The target was a bacterial AraC-type arabinose-binding/dimerisation domain-containing protein: MTTYKHTAEEADRFNKHGIDLTVYGQDDPSATVVRVNVERGHFQEFFNVRSSYIYYVVSGQGVFYLNGEAVTVGATDLITVPPNTRIHYFGSMEMVLTVAPAFNEQDERHVRFISESESPY

The starting design was a 64-residue minibinder: SGLTEEEAKAKYKEYFALFNELFQARRNGEITKAQTDKKFKKLNDAYEKLVEENKEYLEYSAGQ

Structure prediction before any mutation:
Amino acid sequence: MTTYKHTAEEADRFNKHGIDLTVYGQDDPSATVVRVNVERGHFQEFFNVRSSYIYYVVSGQGVFYLNGEAVTVGATDLITVPPNTRIHYFGSMEMVLTVAPAFNEQDERHVRFISESESPY
Amino acid sequence: SGLTEEEAKAKYKEYFALFNELFQARRNGEITKAQTDKKFKKLNDAYEKLVEENKEYLEYSAGQ
């Protein structure tokens, strides 16, 4: 049976490095879509060697650092990050993240941990 | 270093758990901002030393 709808109540929820993730049980190889809640920041810098990361800001505000370039964001903004771009961000915001092609943990690379004192939030 | 590849990678993964615990403790109000900054510095100094001494195994290793 094909399942079209994936609810937040059925999703896996967990915290990593200061953000909360809601991971739906989709199995589409084209993309992974997750909800990201940010209180202060994502205190890890990372990059993906294969997938683009596309962030849509649902509410709130923040700042992304993309290969060190600061980009401020607010509600209704879209950030498109190609592969091999270092990412970290701070904010008080909710986002939808799309990873395309679908997320594979073997594609993600850790750069450094980040002190929360770097966050203005 | 004196570590094998498997030993270096195991310690590397241990640090990921410790950092996540630190950030979660701050979010939960279990420690103050000042305590968090102090613990982060100590933990990060040790982590960076591990990575520097084991670059041949750890440079851009897959994360969590």

The binder's two helices and tail lay against target strands and loops, mainly around His17, Phe43 and the stretch from Arg109 to Glu116. Every structure and binding outcome here was computed rather than measured.

## Step 1: Y12R and T36F

Binder Tyr12 grazed target His110, and Thr36 grazed Glu116. Y12R with T36F made predicted binding weaker. Phe36 rested against target Ser115 and Glu116, but hydrogen bonds from binder Gln24 and Tyr47 disappeared, perhaps outweighing that gain.

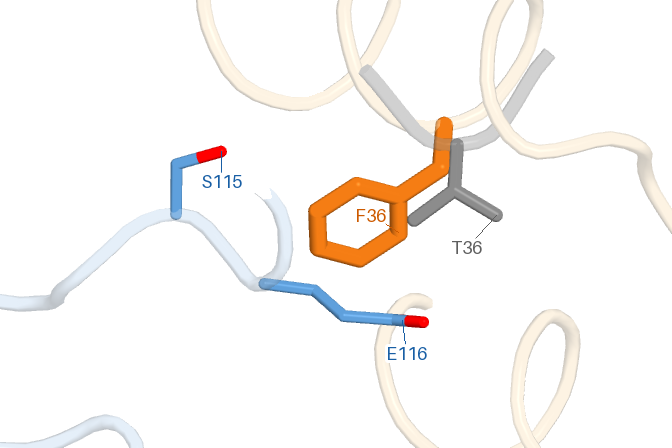
T36F beside target Ser115 and Glu116, with the old side chain gray, the new one orange and target residues blue. Throughout, dashed lines are the polar contacts of just the one model drawn; some don't hold up in repeat predictions, and the text doesn't count them.

## Step 2: F19H and F40L

Binder Phe19 and Phe40 both leaned on target Phe113, with Phe40 also covering Ile114 and Ser115. With F19H and F40L in place, predicted binding fell sharply. No reliable pose emerged, suggesting that one or both phenyl rings anchored the helices.

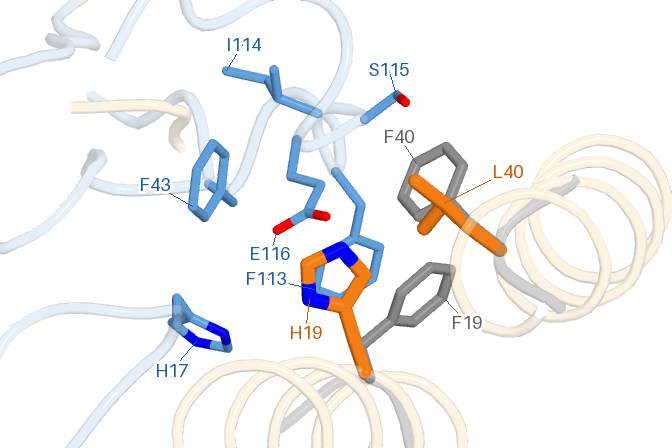
F19H and F40L, overlaid on the earlier pose, near target Phe113, Ile114 and Ser115.

## Step 3: Y15T, F23V and F40G

Binder Tyr15 brushed target Phe113, Phe23 met His17 and Phe43, and Phe40 covered Phe113 through Ser115. Shrinking all three greatly lowered predicted affinity. The binder docked differently, with Thr15 on target Phe113, Val23 on Ser115 and Gly40 disengaged, probably for lack of hydrophobic bulk.

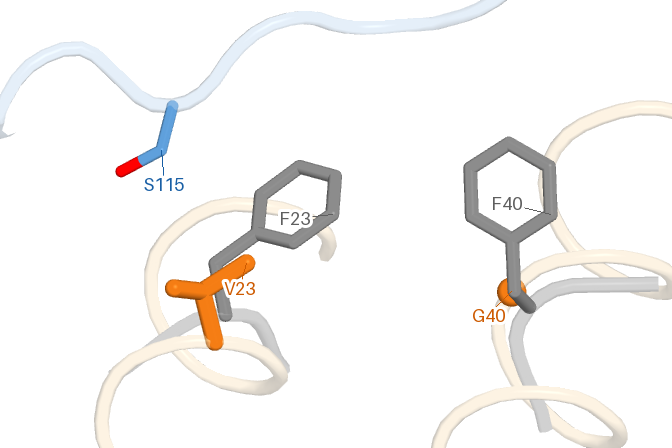
F23V and F40G near target Ser115, with the old binder overlaid on the new pose.

## Step 4: N44D and S61D

Binder Asn44 skimmed target Phe113, and Ser61 skimmed Glu108 through His110. The two aspartates made modelled binding weaker. Asp44 remained peripheral, while Asp61 met target Phe47. Negative charges may have been poor neighbours for these nonpolar rings.

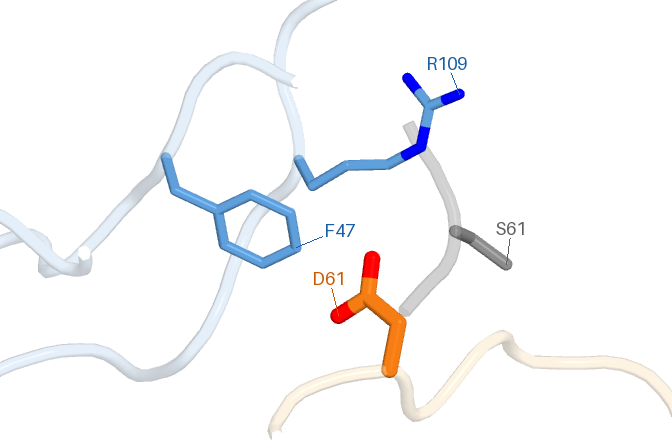
S61D near target Phe47 and Arg109, with the old binder overlaid.

## Step 5: Y12H and G63V

Binder Tyr12 and Gly63 hardly reached target His110 and Glu108, respectively. With Y12H and G63V in place, predicted binding rose, and this became the parent sequence. His12 stayed marginal, but binder Val63 and Tyr47 now pressed against target His110, plausibly burying more of its ring.

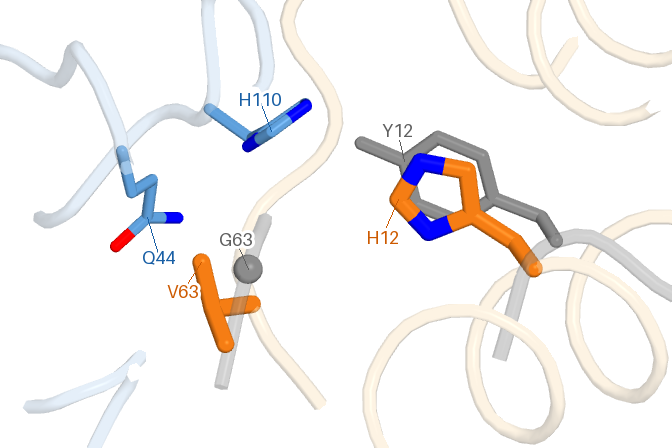
G63V and Y12H with target Gln44 and His110.

## Step 6: Y47F and Q64F

Binder Tyr47 hydrogen-bonded to target His110, while Gln64 lay against Glu105. Changing both to phenylalanine lowered predicted affinity. Binder Phe47 kept its packing on target His110 and Phe113 but lacked the bonding hydroxyl, and Phe64 found no lasting partner. Either loss could have mattered.

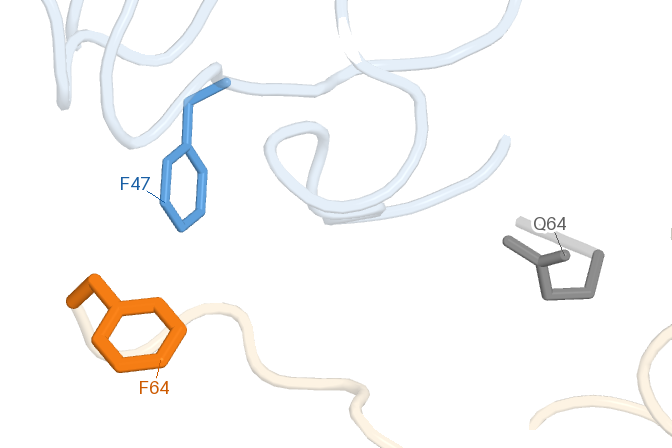
Q64F near target Phe47, with the old binder overlaid.

## Step 7: F16D, T36Y and Y60W

Binder Phe16 touched target His110 and Phe113, Thr36 grazed Glu116, and Tyr60 met Phe47, Arg109 and Val111. Together the substitutions made computed binding stronger and were carried forward.

In a shifted pose, Asp16 hydrogen-bonded to target His17, Tyr36 to the Glu116 backbone, and the unchanged Asp37 to Ser117. Trp60 stayed against target Phe47 and Arg109. The new polar contacts likely helped, though no single substitution could be credited.

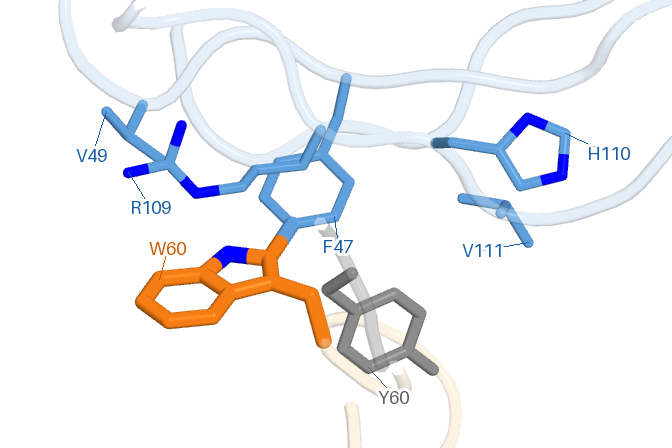
Y60W near target Phe47, Arg109 and Val111.

## Step 8: K41S, Y47F and Q64F

Binder Lys41 and Gln64 had no stable partners, while Tyr47 lay against target His110 and Phe113. With all three replaced, predicted binding fell steeply. Phe64 reached a hydrophobic pocket of target Leu21, Val23, Val34 and Phe103, but the pose shifted and binder Asp16 lost target His17 and Phe113. The tail's gain may have come at the first helix's expense.

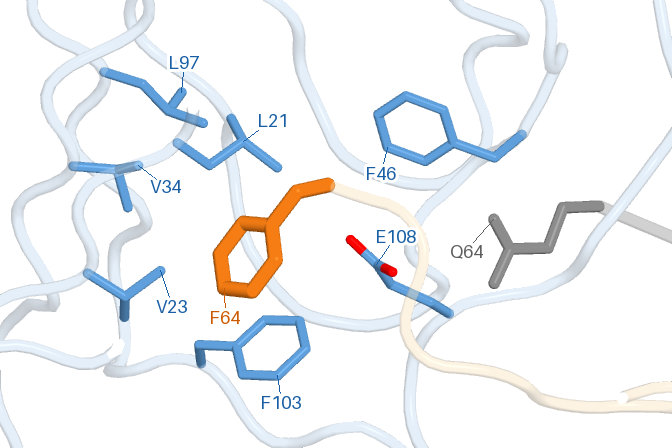
Q64F among target Leu21, Val23, Val34 and Phe103, with the old binder overlaid.

## Step 9: S61A and Q64F

Binder Ser61 brushed target Phe47, and Gln64 was unengaged. S61A with Q64F greatly lowered expected affinity. Phe64 entered the same pocket, and Ala61 bonded backbone to backbone with target Glu108. The accompanying shift separated binder Arg27 from target Asp20 and Trp60 from Phe47, but the mixed gains and losses did not clearly explain so large a drop.

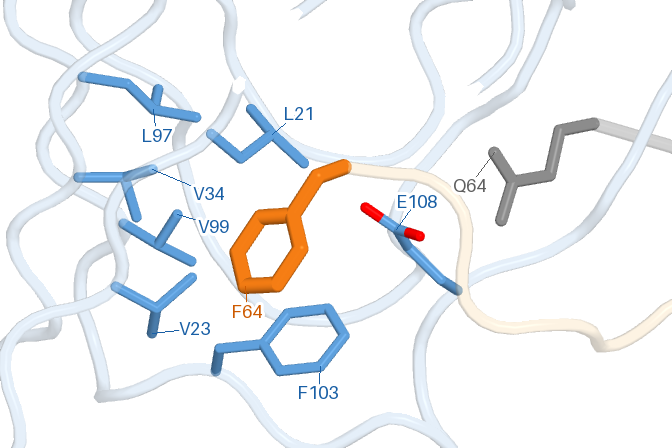
Q64F near target Leu21, Val34, Phe103 and Glu108, with the old binder overlaid.

## Step 10: H12W, D16E, W60F and S61Q

Binder His12 touched target His110, Asp16 bonded to His17, Trp60 met Phe47 and Arg109, and Ser61 grazed Phe47. These substitutions made predicted binding weaker. The new rings kept their partners and Gln61 gained a backbone bond to target His110, but binder positions 16 and 20 lost their bonds to His17. Glutamate may have been too long.

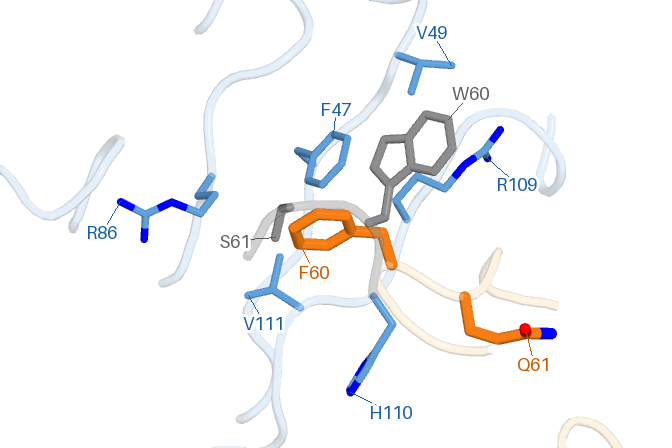
W60F and S61Q near target Phe47, Arg109, His110 and Val111.

## Step 11: F19I, Y36H and F40V

Binder Phe19 and Phe40 shared target Phe113, while Tyr36 held Glu116. With these three replaced, modelled binding fell heavily, leaving no dependable pose. As in step 2, smaller side chains apparently could not stand in for the large rings.

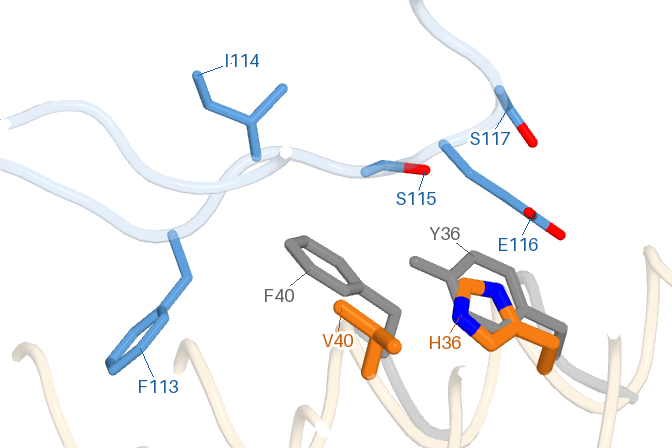
Y36H and F40V, overlaid on the earlier pose, along target Phe113 through Ser117.

## Step 12: K39R, S61L and Q64F

Binder Lys39 and Gln64 lacked persistent contacts, and Ser61 skimmed target Phe47. This combination lowered predicted affinity by a wide margin. Arg39 stayed free, Leu61 only grazed the target, and Phe64 rested on target Glu108 outside the pocket. Bulky leucine may have misdirected the tail.

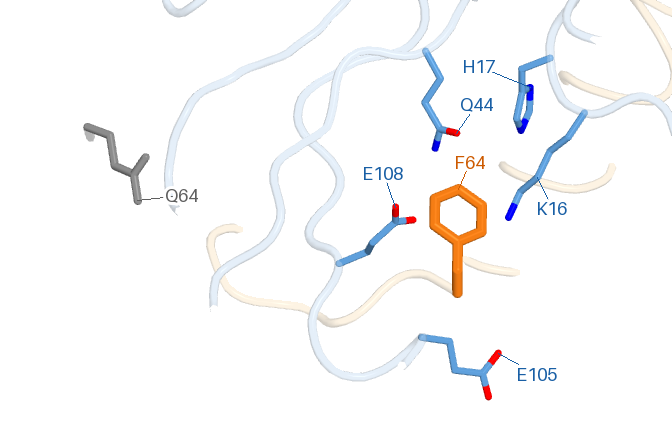
Q64F near target Glu105 and Glu108, with the old binder overlaid.

## Step 13: N20H and R27E

Binder Asn20 bonded to the target's His17 backbone, and Arg27 formed salt bridges with target Asp20 and Glu39. N20H with R27E made computed binding weaker. His20 lay against target Asn15. Glu27 paired with target Arg40 but sat near the like-charged Glu116, which lost its bridge to binder Arg26. Repulsion and lost bonds probably both contributed.

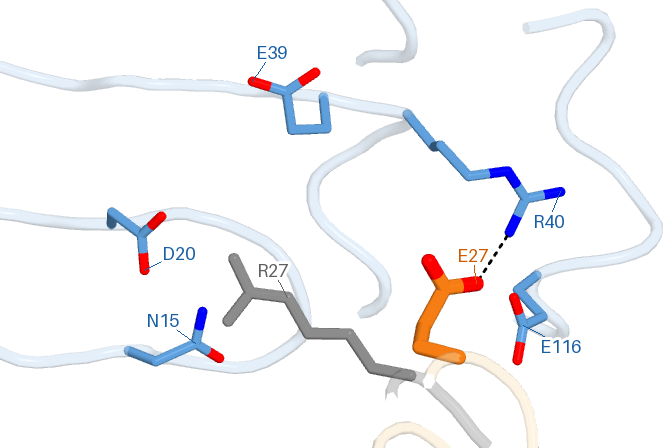
R27E among target Asp20, Glu39, Arg40 and Glu116.

## Step 14: D16H, Y47F and W60Y

Binder Asp16 bonded to target His17, Tyr47 touched His110 and Phe113, and Trp60 met Phe47 and Arg109. With these substitutions in place, predicted binding fell sharply. Packing largely survived, but His16 lay on target His110 and Phe113 without bonding to His17. That loss might explain part of the drop.

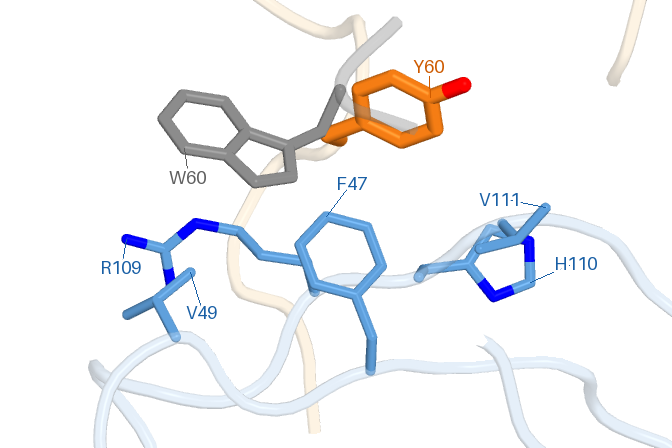
W60Y near target Phe47, Arg109 and Val111.

## Step 15: H12F, D16S, R27Q and Q64F

Binder His12 touched target His110, Asp16 bonded to His17, Arg27 bridged Asp20 and Glu39, and Gln64 was free. Replacing all four raised predicted affinity, giving a new parent sequence.

The pose shifted, and Phe64 filled the pocket, now also reaching target Thr32, Leu97 and Val99. Ser16 kept the His17 bond, while Phe12 and Gln27 largely disengaged. Burying the ring probably helped, but only in context: each earlier Q64F variant had also replaced binder Tyr47 or Ser61, and here both formed hydrogen bonds to the target.

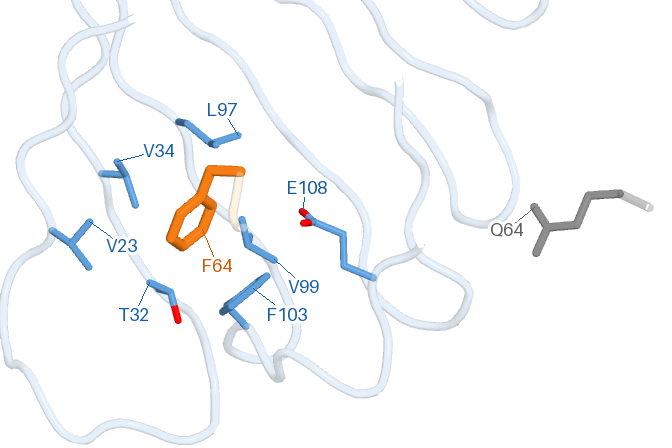
Q64F among target Thr32, Leu97, Val99 and Phe103, with the old binder overlaid.

## Step 16: S16D and S61A

Binder Ser16 hydrogen-bonded to target His17, and Ser61 to Glu108. S16D with S61A made predicted binding weaker. Asp16 still bonded to His17, but Ala61 scarcely reached Glu108, and binder Trp60 lost its backbone bond to target His110. Removing the hydroxyl at position 61 may have loosened the tail.

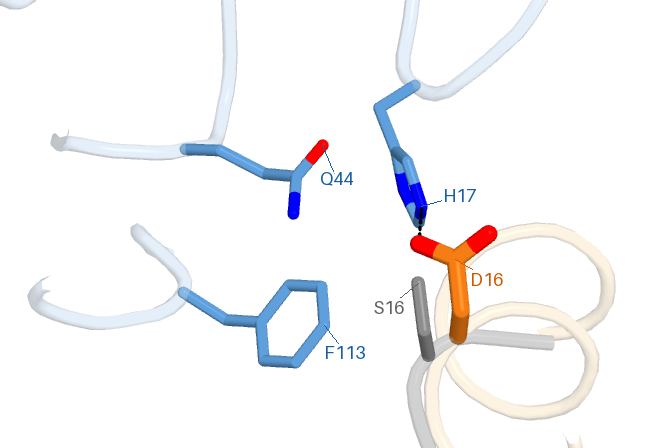
S16D beside target His17, Gln44 and Phe113.

## The resulting design

The best design came from step 15 and was predicted to bind far better than the start. It carried Y12F, F16S, R27Q, T36Y, Y60W, G63V and Q64F: SGLTEEEAKAKFKEYSALFNELFQARQNGEITKAQYDKKFKKLNDAYEKLVEENKEYLEWSAVF

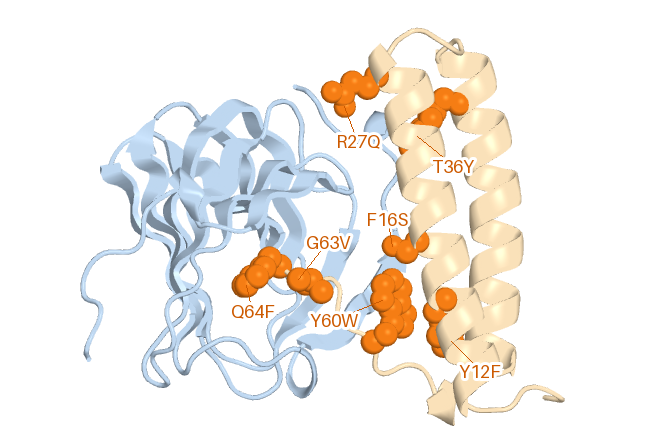
The final complex, with the target pale blue, the binder pale orange and side chains that differ from the start as orange spheres.

On the helices, the predictions favored large aromatics: binder Phe19 against target Phe113, Phe23 against Phe43, and Phe40 against Ile114 and Ser115. Around these, they favored hydrogen bonds, from a short polar residue at binder position 16 and from Asn20 to target His17, from Tyr36 to the Glu116 backbone, and from Tyr47 to His110. In the tail, they favored Val63 against target Phe14 and Phe103, and Phe64 in the hydrophobic pocket, with Ser61 bonded to target Glu108.

Because substitutions always came in groups, these individual preferences remain inferences. The predictions argued against shrinking the binder's core aromatics, removing the hydroxyls at positions 47 and 61, placing an acid at 27, or adding Phe64 without the contacts that appeared to support it.